User: The target is the thiamine biosynthesis protein ThiS.

Target sequence: MNLRVNGKDVELPGPISLLDYIARLGVDPLAVAVELNGEIVARESYTERTLNEGDRLEIVRMVGGGRR

Starting minibinder: PPSPEARRMVRQIARRLKRLRGRGPRKRVRFIVEMEGEEPVILEAEVAEGTSPEDIWEVAVMLIKLKRMNPKDLKELIRMAKRLLRQ

Co-folded model of the target and the binder:
């Protein structure tokens, strides 16, 4: 299965939920914004959206400041 | 050169982030926008410590839209946002 994520081709063994994909990236799902095929996905819907062949994702991560 | 629509979005991003600053203690947030074959583009801003996660998320959504409009000019657009945040 082939996806396009942030302008880069990504190959996966098969369909995967959006939440599981975000988890594979090693990022906190509460700290990302996602657009799937031109649609912004509400964070509450990450578990309900399945990624399929040819899907396009745009992801922005949000990280707290590193200063003490 | 960045489109008029992208420039307008940059101004809206900066305006929204300025409203989130508040008067009390602030925290720093980094918005990390990944690029194909390049270093990520980072927009850093201070927001009030109590700023809701939803308000921060909405700014990230605007950055997704900005990247889609003008991916090749994103670094310039982020520089514009940084300049506006200093004003």
């Amino acid at each position: 299965m082939n996806l396009r994520v942030n302008g880069k081709d990504v190959e996966l063994p098969g369909p995967i939920s959006l939440l599981d994909y975000i988890a594979r990236l090693g990022v906190d799902p509460l700290a990302v914004a996602v657009e799937l095929n031109g649609e912004i996905v509400a964070r509450e819907s990450y578990t309900e959206r399945t990624l399929n062949e040819g899907d396009r994702l745009e992801i922005v991560r949000m990280v707290g400041g590193g200063r003490r | 050169p960045p489109s008029p629509e992208a420039r307008r979005m940059v101004r809206q991003i900066a305006r929204r982030l300025k409203r989130l600053r508040g008067r009390g203690p602030r925290k720093r947030v980094r918005f990390i926008v990944e690029m194909e074959g390049e270093e990520p583009v980072i927009l850093e801003a201070e927001v009030a410590e109590g700023t809701s996660p939803e308000d921060i998320w909405e700014v990230a959504v605007m950055l997704i839209k900005l990247k889609r409009m003008n991916p090749k000019d994103l670094k310039e657009l982020i520089r514009m946002a940084k300049r506006l945040l200093r004003q």

All structures and binding outcomes here are computational predictions, and none has been measured.

The first variant is R28L+K67Q. The binder's Arg28 makes a backbone hydrogen bond with the target's Gly65, and its Lys67 forms a salt bridge with the target's Glu58. Does the variant gain or lose affinity relative to the starting design?

Expert: It is predicted to lose affinity, so the start remains the running best. Leu28 keeps the backbone bond, but Gln67 only grazes the target's Glu58. The missing charge pair is a plausible cause, though the mutations are not separated.

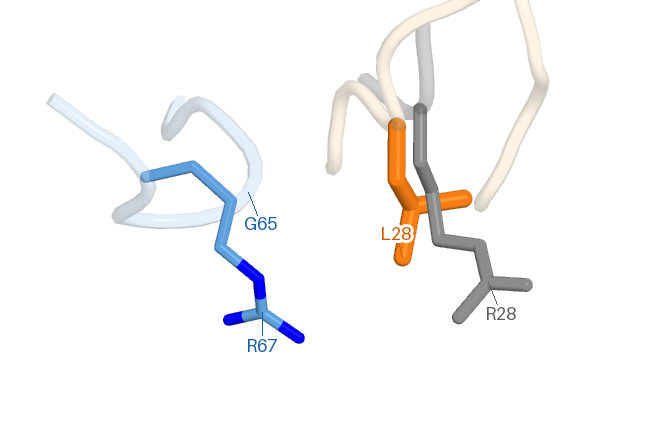
R28L near the target's Gly65 and Arg67, with the old side chain gray, the new one orange and target residues blue. Only one of the repeated predictions is pictured each time, with dashes for its possible hydrogen bonds; some don't hold up in repeat predictions, and the text doesn't count them.

User: In F31V+I56T+I64V, the original Phe31 and Ile56 rest on the target's Met62, and Ile64 on its Ala33, Val34, Glu35 and Val60. Is this a gain or a loss for binding?

Expert: Seemingly a large loss, with no reliable pose predicted. Every replacement is smaller and threonine is also polar, so the hydrophobic contact surface probably erodes.

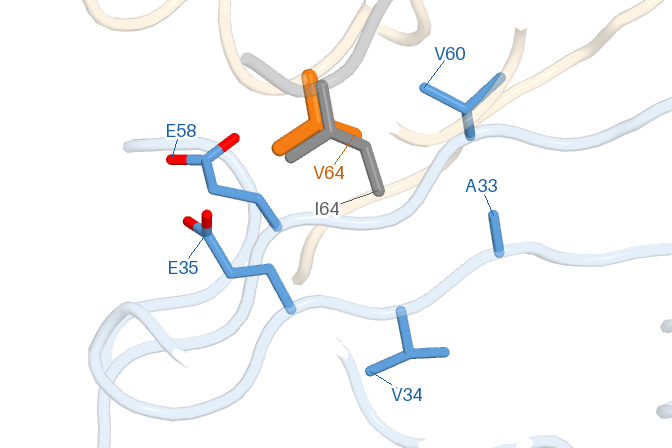
I64V, laid onto the earlier design's pose, with the target's Ala33, Val34, Glu35, Glu58 and Val60.

User: Next is I56V+A60W+R68S. Ile56 touches the target's Met62, Ala60 its Val60 and Met62, and Arg68 pairs with its Glu35. Is this an upgrade over the running best?

Expert: No, it's a large predicted downgrade. Val56 keeps its contact, while Trp60 spreads onto the target's Ala31, Val32, Ala33 and Arg43 and hydrogen-bonds to its Val60 backbone. Ser68 loses the salt bridge. That loss, or crowding by tryptophan, may outweigh the added contacts.

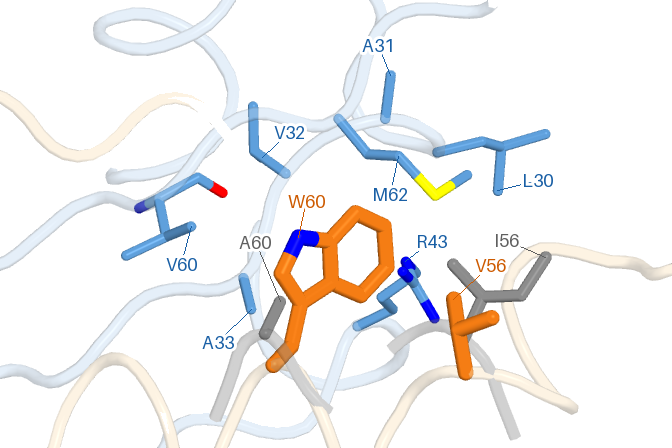
A60W and I56V with target residues including Ala31, Val32, Ala33, Arg43, Val60 and Met62.

User: What about M35L+E36A? In a binder loop, Met35 brushes the target's Asn6, while Glu36 pairs with its Arg4 and lies against its Gly7. Does affinity rise or fall?

Expert: It rises in the prediction, and this becomes the running best. Leu35 only skims the target's Asn6 and Lys8, while Ala36 stays on its Gly7 and gives up the salt bridge. That bridge looks dispensable, but the contacts don't explain the gain.

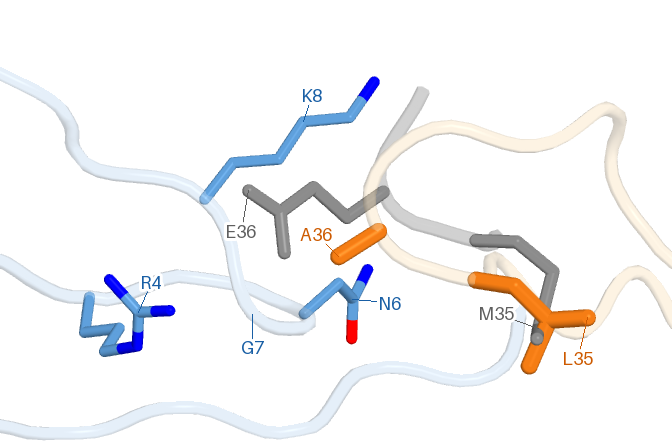
E36A and M35L with the target's Arg4, Asn6, Gly7 and Lys8.

User: Now L35Q+P53N+N70S. Leu35 has those faint contacts, Pro53 hardly reaches the target's Arg43, and Asn70 has no lasting contact. Gain or loss?

Expert: A predicted gain, and these mutations join E36A in the running best. Asn53 hydrogen-bonds to the target's Arg43 and Leu30 backbone, which proline's side chain cannot do, and the binder's Glu34 gains a hydrogen bond to the target's Asn6. Gln35 and Ser70 touch little or nothing. The new bonds may help, though no mutation can be credited alone.

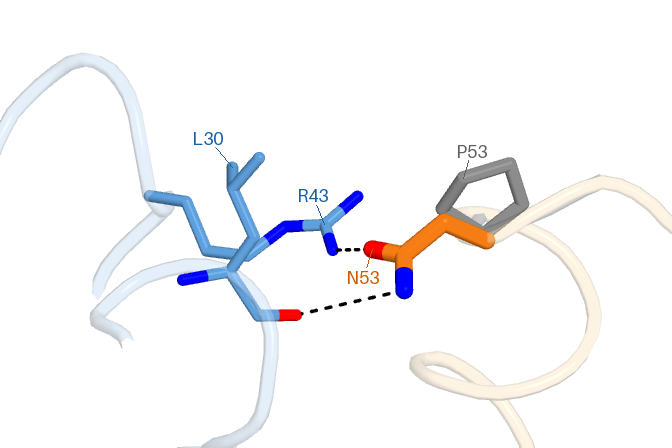
P53N with the target's Leu30 and Arg43.

User: Consider E34I+E46Q+R68F. Glu34 bonds to the target's Asn6 and pairs with its Arg61, Arg68 pairs with its Glu35, and Glu46 makes no steady contact. Is it an upgrade?

Expert: No, it's a steep downgrade in the model. Ile34 merely leans on the target's Asn6, and neither Gln46 nor Phe68 engages the target. Hydrophobic side chains probably cannot stand in for the lost charge pairs.

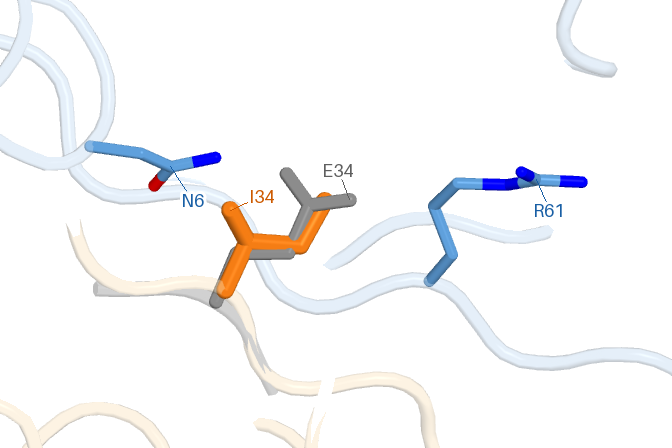
E34I with the target's Asn6 and Arg61.

User: In A36M+E49W+A60V, the original Ala36 has a backbone bond to the target's Asn6 and touches its Gly7. Ala60 meets its Val60 and Met62, and Glu49 has no stable partner. Does it gain or lose affinity?

Expert: It is expected to lose a great deal. Met36 drops the backbone bond, Trp49 finds no partner, and the binder's new Val60 trades the target's Met62 for Ala33. The binder's Trp57 also leaves the target's Ile40 and Met62. Valine, which branches close to the backbone, may sit awkwardly in this helix, but the blame could be shared.

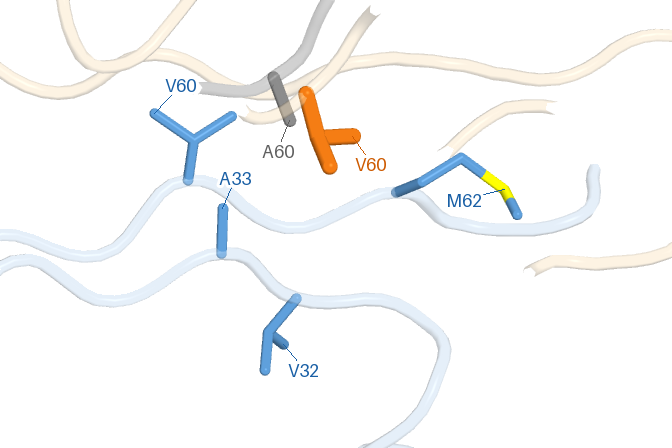
A60V with the target's Val32, Ala33, Val60 and Met62.

User: And K27R+A36L? Lys27 has no regular contact, and Ala36 again meets the target's Asn6 and Gly7. Is that a gain or a loss?

Expert: Seemingly a loss, going by the prediction. Arg27 stays unengaged, while Leu36 keeps the backbone bond and also reaches the target's Lys8. Farther away, the binder's Asn53 loses its hydrogen bonds. The local contacts offer no clear explanation.

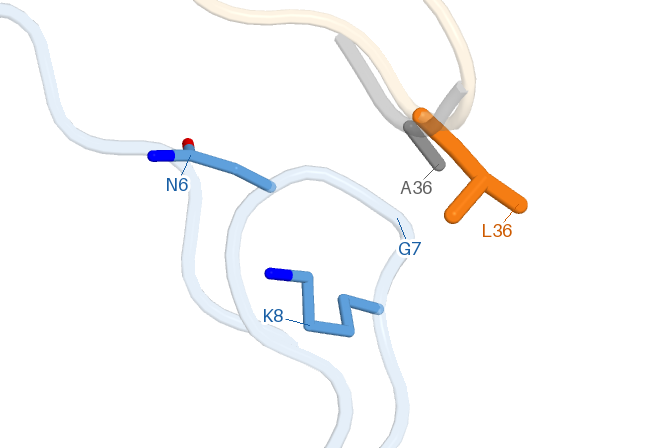
A36L with the target's Asn6, Gly7 and Lys8.

User: Next is I32T+A36V+E49R. Ile32 bonds backbone to backbone with the target's Arg61 and packs against it. Ala36 meets its Asn6 and Gly7, and Glu49 has no partner. An upgrade?

Expert: No, a major predicted downgrade. Thr32 keeps the backbone bond without the packing, Val36 loses its bond to the target's Asn6, and Arg49 stays unpaired. The binder's Phe31 also leaves the target's Met62. The binder's strand and following loop appear to fit less snugly.

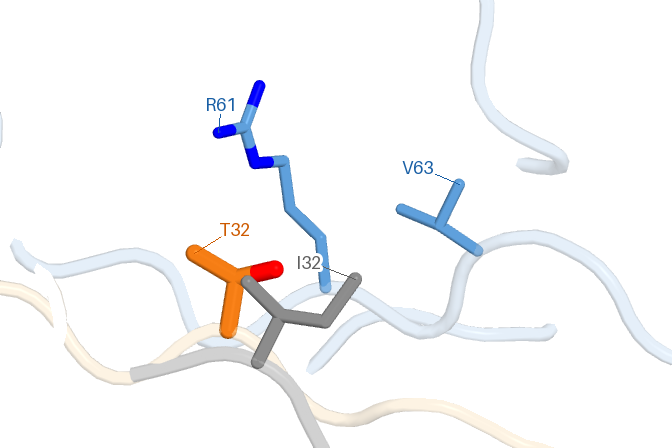
I32T with the target's Arg61 and Val63.

User: With P25I+I32Q, Pro25 starts without a steady contact and Ile32 lies against the target's Arg61. Which way does affinity move?

Expert: Down, as computed. Ile25 makes no lasting contact, and Gln32 retains only the backbone bond. The binder also loses its bond from Arg28 to the target's Gly65, along with those from Asn53. As with threonine, a polar residue seems a poor match for the hydrocarbon stem of the target's Arg61.

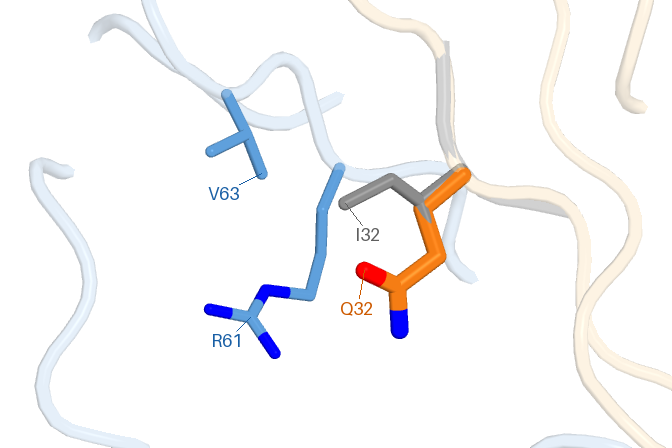
I32Q with the target's Arg61 and Val63.

User: Now V29L+I32L+I64K. Val29 grazes the target's Val63, Ile32 rests on its Arg61, and Ile64 nestles among its Ala33, Val34, Glu35, Ile40 and Val60. Gain or loss?

Expert: A severe predicted loss, and no trustworthy pose emerges. Burying lysine's charge in a largely hydrophobic patch is the likeliest problem, although the leucines may contribute.

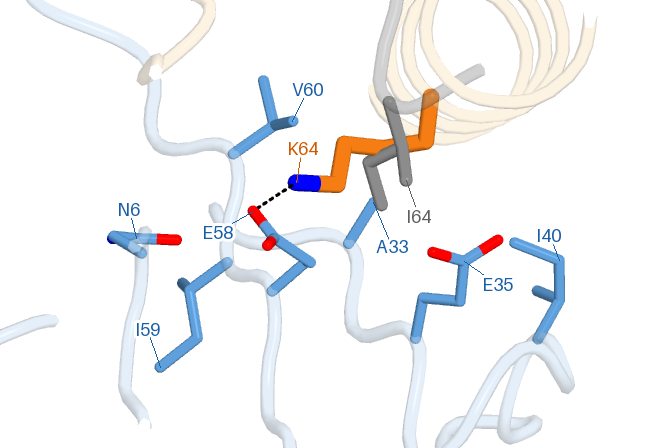
I64K with target residues including Ala33, Glu35, Ile40, Glu58 and Val60.

User: In E54V+V61R, the original Glu54 forms a salt bridge with the target's Arg43, and Val61 touches its Ile40. Is this an upgrade?

Expert: No, it's modelled as a downgrade. Val54 scarcely reaches the target's Arg43, and the binder's Asn53 loses its bonds too. The binder's new Arg61 still meets the target's Ile40. Removing an acid and adding a base near a target arginine plausibly makes a poorer charge match.

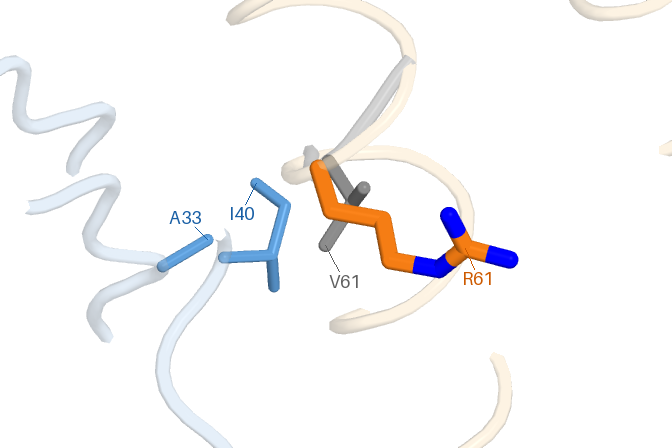
V61R with the target's Ala33 and Ile40.

User: What of R30W+V33F+V61E? Arg30 has a backbone bond to the target's Val63, Val33 touches its Val60, and Val61 its Ile40. Does it gain or lose affinity?

Expert: It loses heavily in the prediction. Those contacts survive, and Trp30 adds packing on the target's Val63 and Arg68, but the binder's Glu34 leaves the target's Asn6 and Ala36 leaves its Gly7. Bulky rings may displace the loop, and a charge may suit the target's Ile40 poorly.

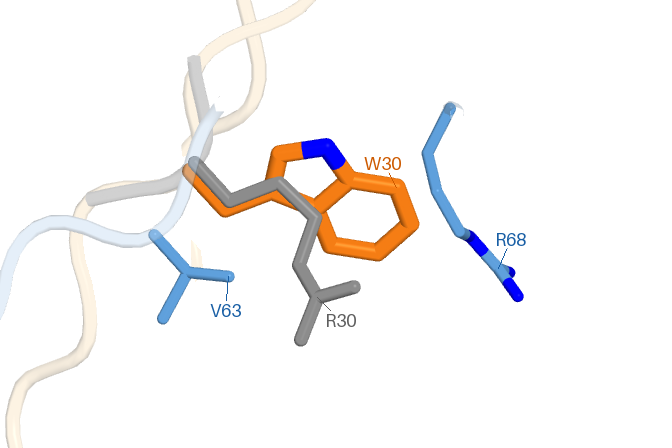
R30W with the target's Val63 and Arg68.

User: Next is K27R+W57Q+E58Q. The binder's Lys27 and Glu58 have no steady contacts. Trp57 bonds to the target's Val32 backbone and covers its Ala33, Ile40, Arg43 and Met62. Gain or loss?

Expert: Seemingly a loss, as modelled. Gln57 keeps the backbone bond and adds a hydrogen bond to the target's Tyr46, but no longer covers its Ile40 or Arg43. Arg27 and Gln58 remain unengaged, and the binder's Asn53 loses its bonds. Glutamine probably cannot replace the broad ring surface.

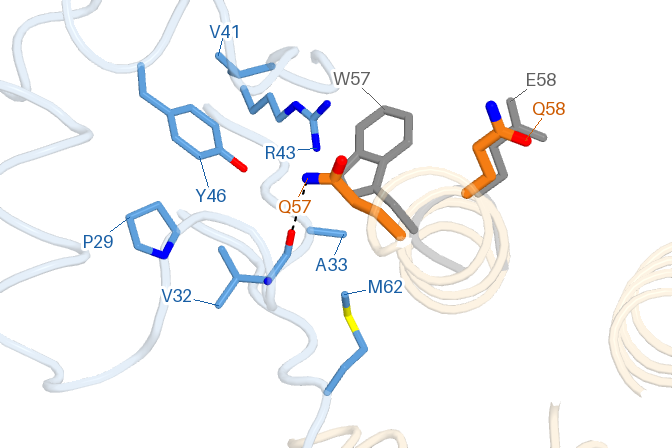
W57Q and E58Q with target residues including Val32, Ala33, Arg43, Tyr46 and Met62.

User: Consider A36E+N53P+A60L. Ala36 meets the target's Asn6 and Gly7, Asn53 bonds to its Leu30 and Arg43, and Ala60 touches its Val60 and Met62. An upgrade?

Expert: No, it's a predicted sideways move, and the running best stands. Glu36 regains the salt bridge to the target's Arg4, Pro53 rests on its Leu30, and Leu60 contacts its Ala31, Val32, Ala33, Val60 and Arg61. The binder's Trp57 loses its backbone bond and its contact with the target's Met62. Gains and losses may cancel.

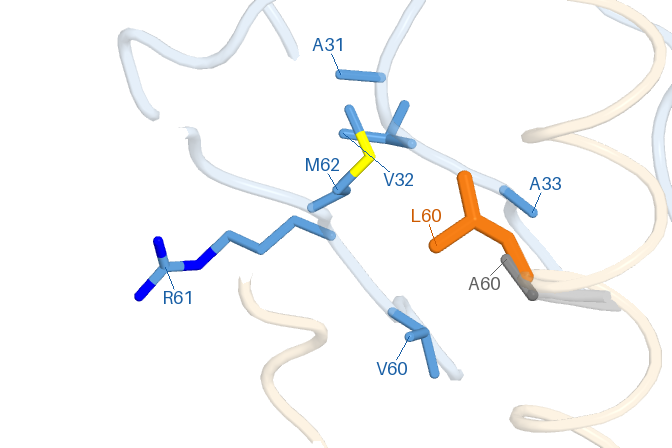
A60L with the target's Ala31, Val32, Ala33, Val60, Arg61 and Met62.

User: In E34I+E49M, the original Glu34 bonds to the target's Asn6 and pairs with its Arg61, while Glu49 has no partner. Does affinity rise or fall?

Expert: It is predicted to fall. Ile34 keeps only its packing on the target's Asn6, and the binder's Ile32 slips off the target's Arg61. Since Met49 makes no steady contact and both variants with E34I fare worse, the glutamate's polar bonds probably matter.

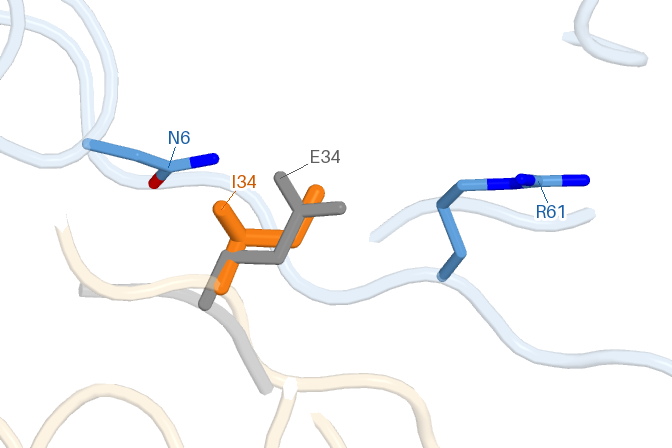
E34I beside the target's Asn6 and Arg61.

User: Now E54Q+I56F+I64T. Glu54 pairs with the target's Arg43, Ile56 touches its Met62, and Ile64 fills the patch around its Ala33, Ile40 and Val60. Gain or loss?

Expert: A large computed loss. Gln54 gives up the salt bridge, Phe56 stays on the target's Met62, and Thr64 abandons the patch, touching only the target's Glu58. Every variant replacing Ile64 does much worse, suggesting its size and hydrophobicity matter, though it never changes alone.

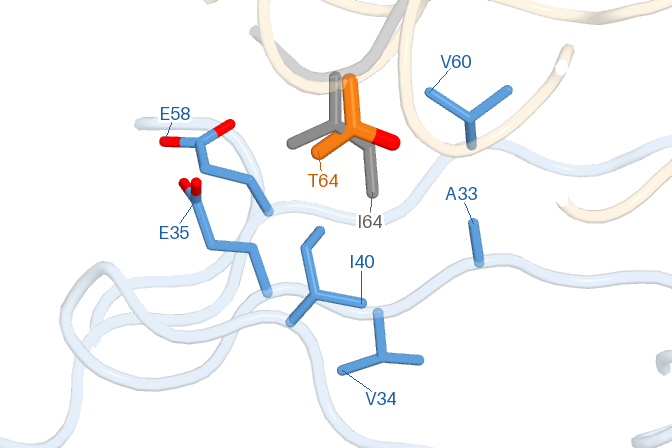
I64T with the target's Ala33, Val34, Glu35, Ile40, Glu58 and Val60.

User: What about P25R+K27I+A60L? Pro25 and Lys27 have no lasting contacts, and Ala60 sits on the target's Val60 and Met62. Is it an upgrade?

Expert: No, it's sideways in the prediction. Arg25 and Ile27 stay unengaged. Leu60 again reaches the target's Ala31, Val32 and Ala33, while the binder's Asn53 and Trp57 lose their hydrogen bonds. Leucine seems tolerated, perhaps buying contact at its neighbors' expense.

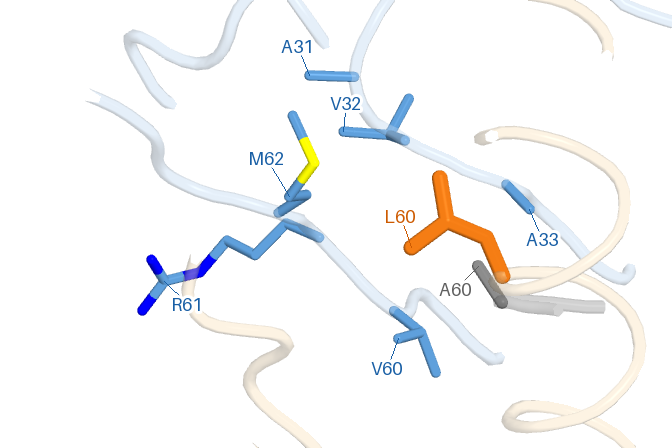
A60L among the target's Ala31, Val32, Ala33, Val60, Arg61 and Met62.

User: Which design is best overall, and what does this target want?

Expert: The best carries M35Q+E36A+P53N+N70S relative to the start. It is predicted to bind better, with a confidently modelled interface.

Final sequence: PPSPEARRMVRQIARRLKRLRGRGPRKRVRFIVEQAGEEPVILEAEVAEGTSNEDIWEVAVMLIKLKRMSPKDLKELIRMAKRLLRQ

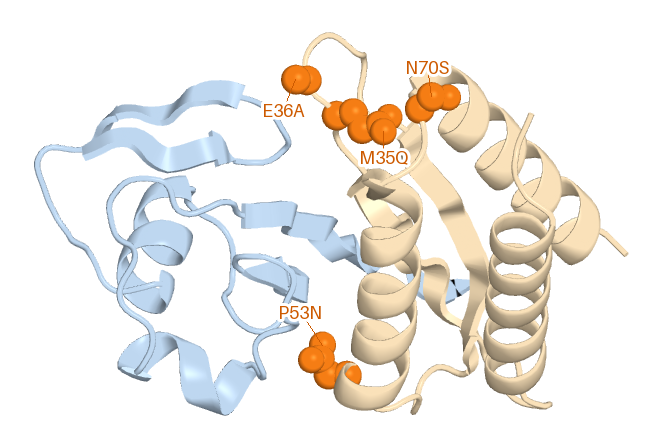
The whole final complex, with the target pale blue, the binder pale orange and side chains that differ from the start as orange spheres.

The predictions favor a binder strand whose residues 28, 30 and 32 bond backbone to backbone with the target's Gly65, Val63 and Arg61. They also favor hydrophobic side chains: the binder's Phe31, Ile56, Trp57, Val61 and Ile64 cover the target's Ala33, Ile40, Val60 and Met62, and Ile32 lies against its Arg61. Binder position 60 takes alanine or leucine, whereas variants with valine or tryptophan fare badly.

Around that core, they favor complementary charges: the binder's Glu34 with the target's Arg61, Glu54 with its Arg43, Lys67 with its Glu58, and Arg68 with its Glu35. Ala36 and Asn53 belong to the best design, though a variant restoring glutamate and proline there alongside Leu60 does about as well.

Because mutations come in groups, these preferences remain inferences. The predictions argue against shrinking the hydrophobic core, putting polar or charged residues into it, placing larger hydrophobic residues at binder position 36, or trading the rim's salt bridges for extra packing.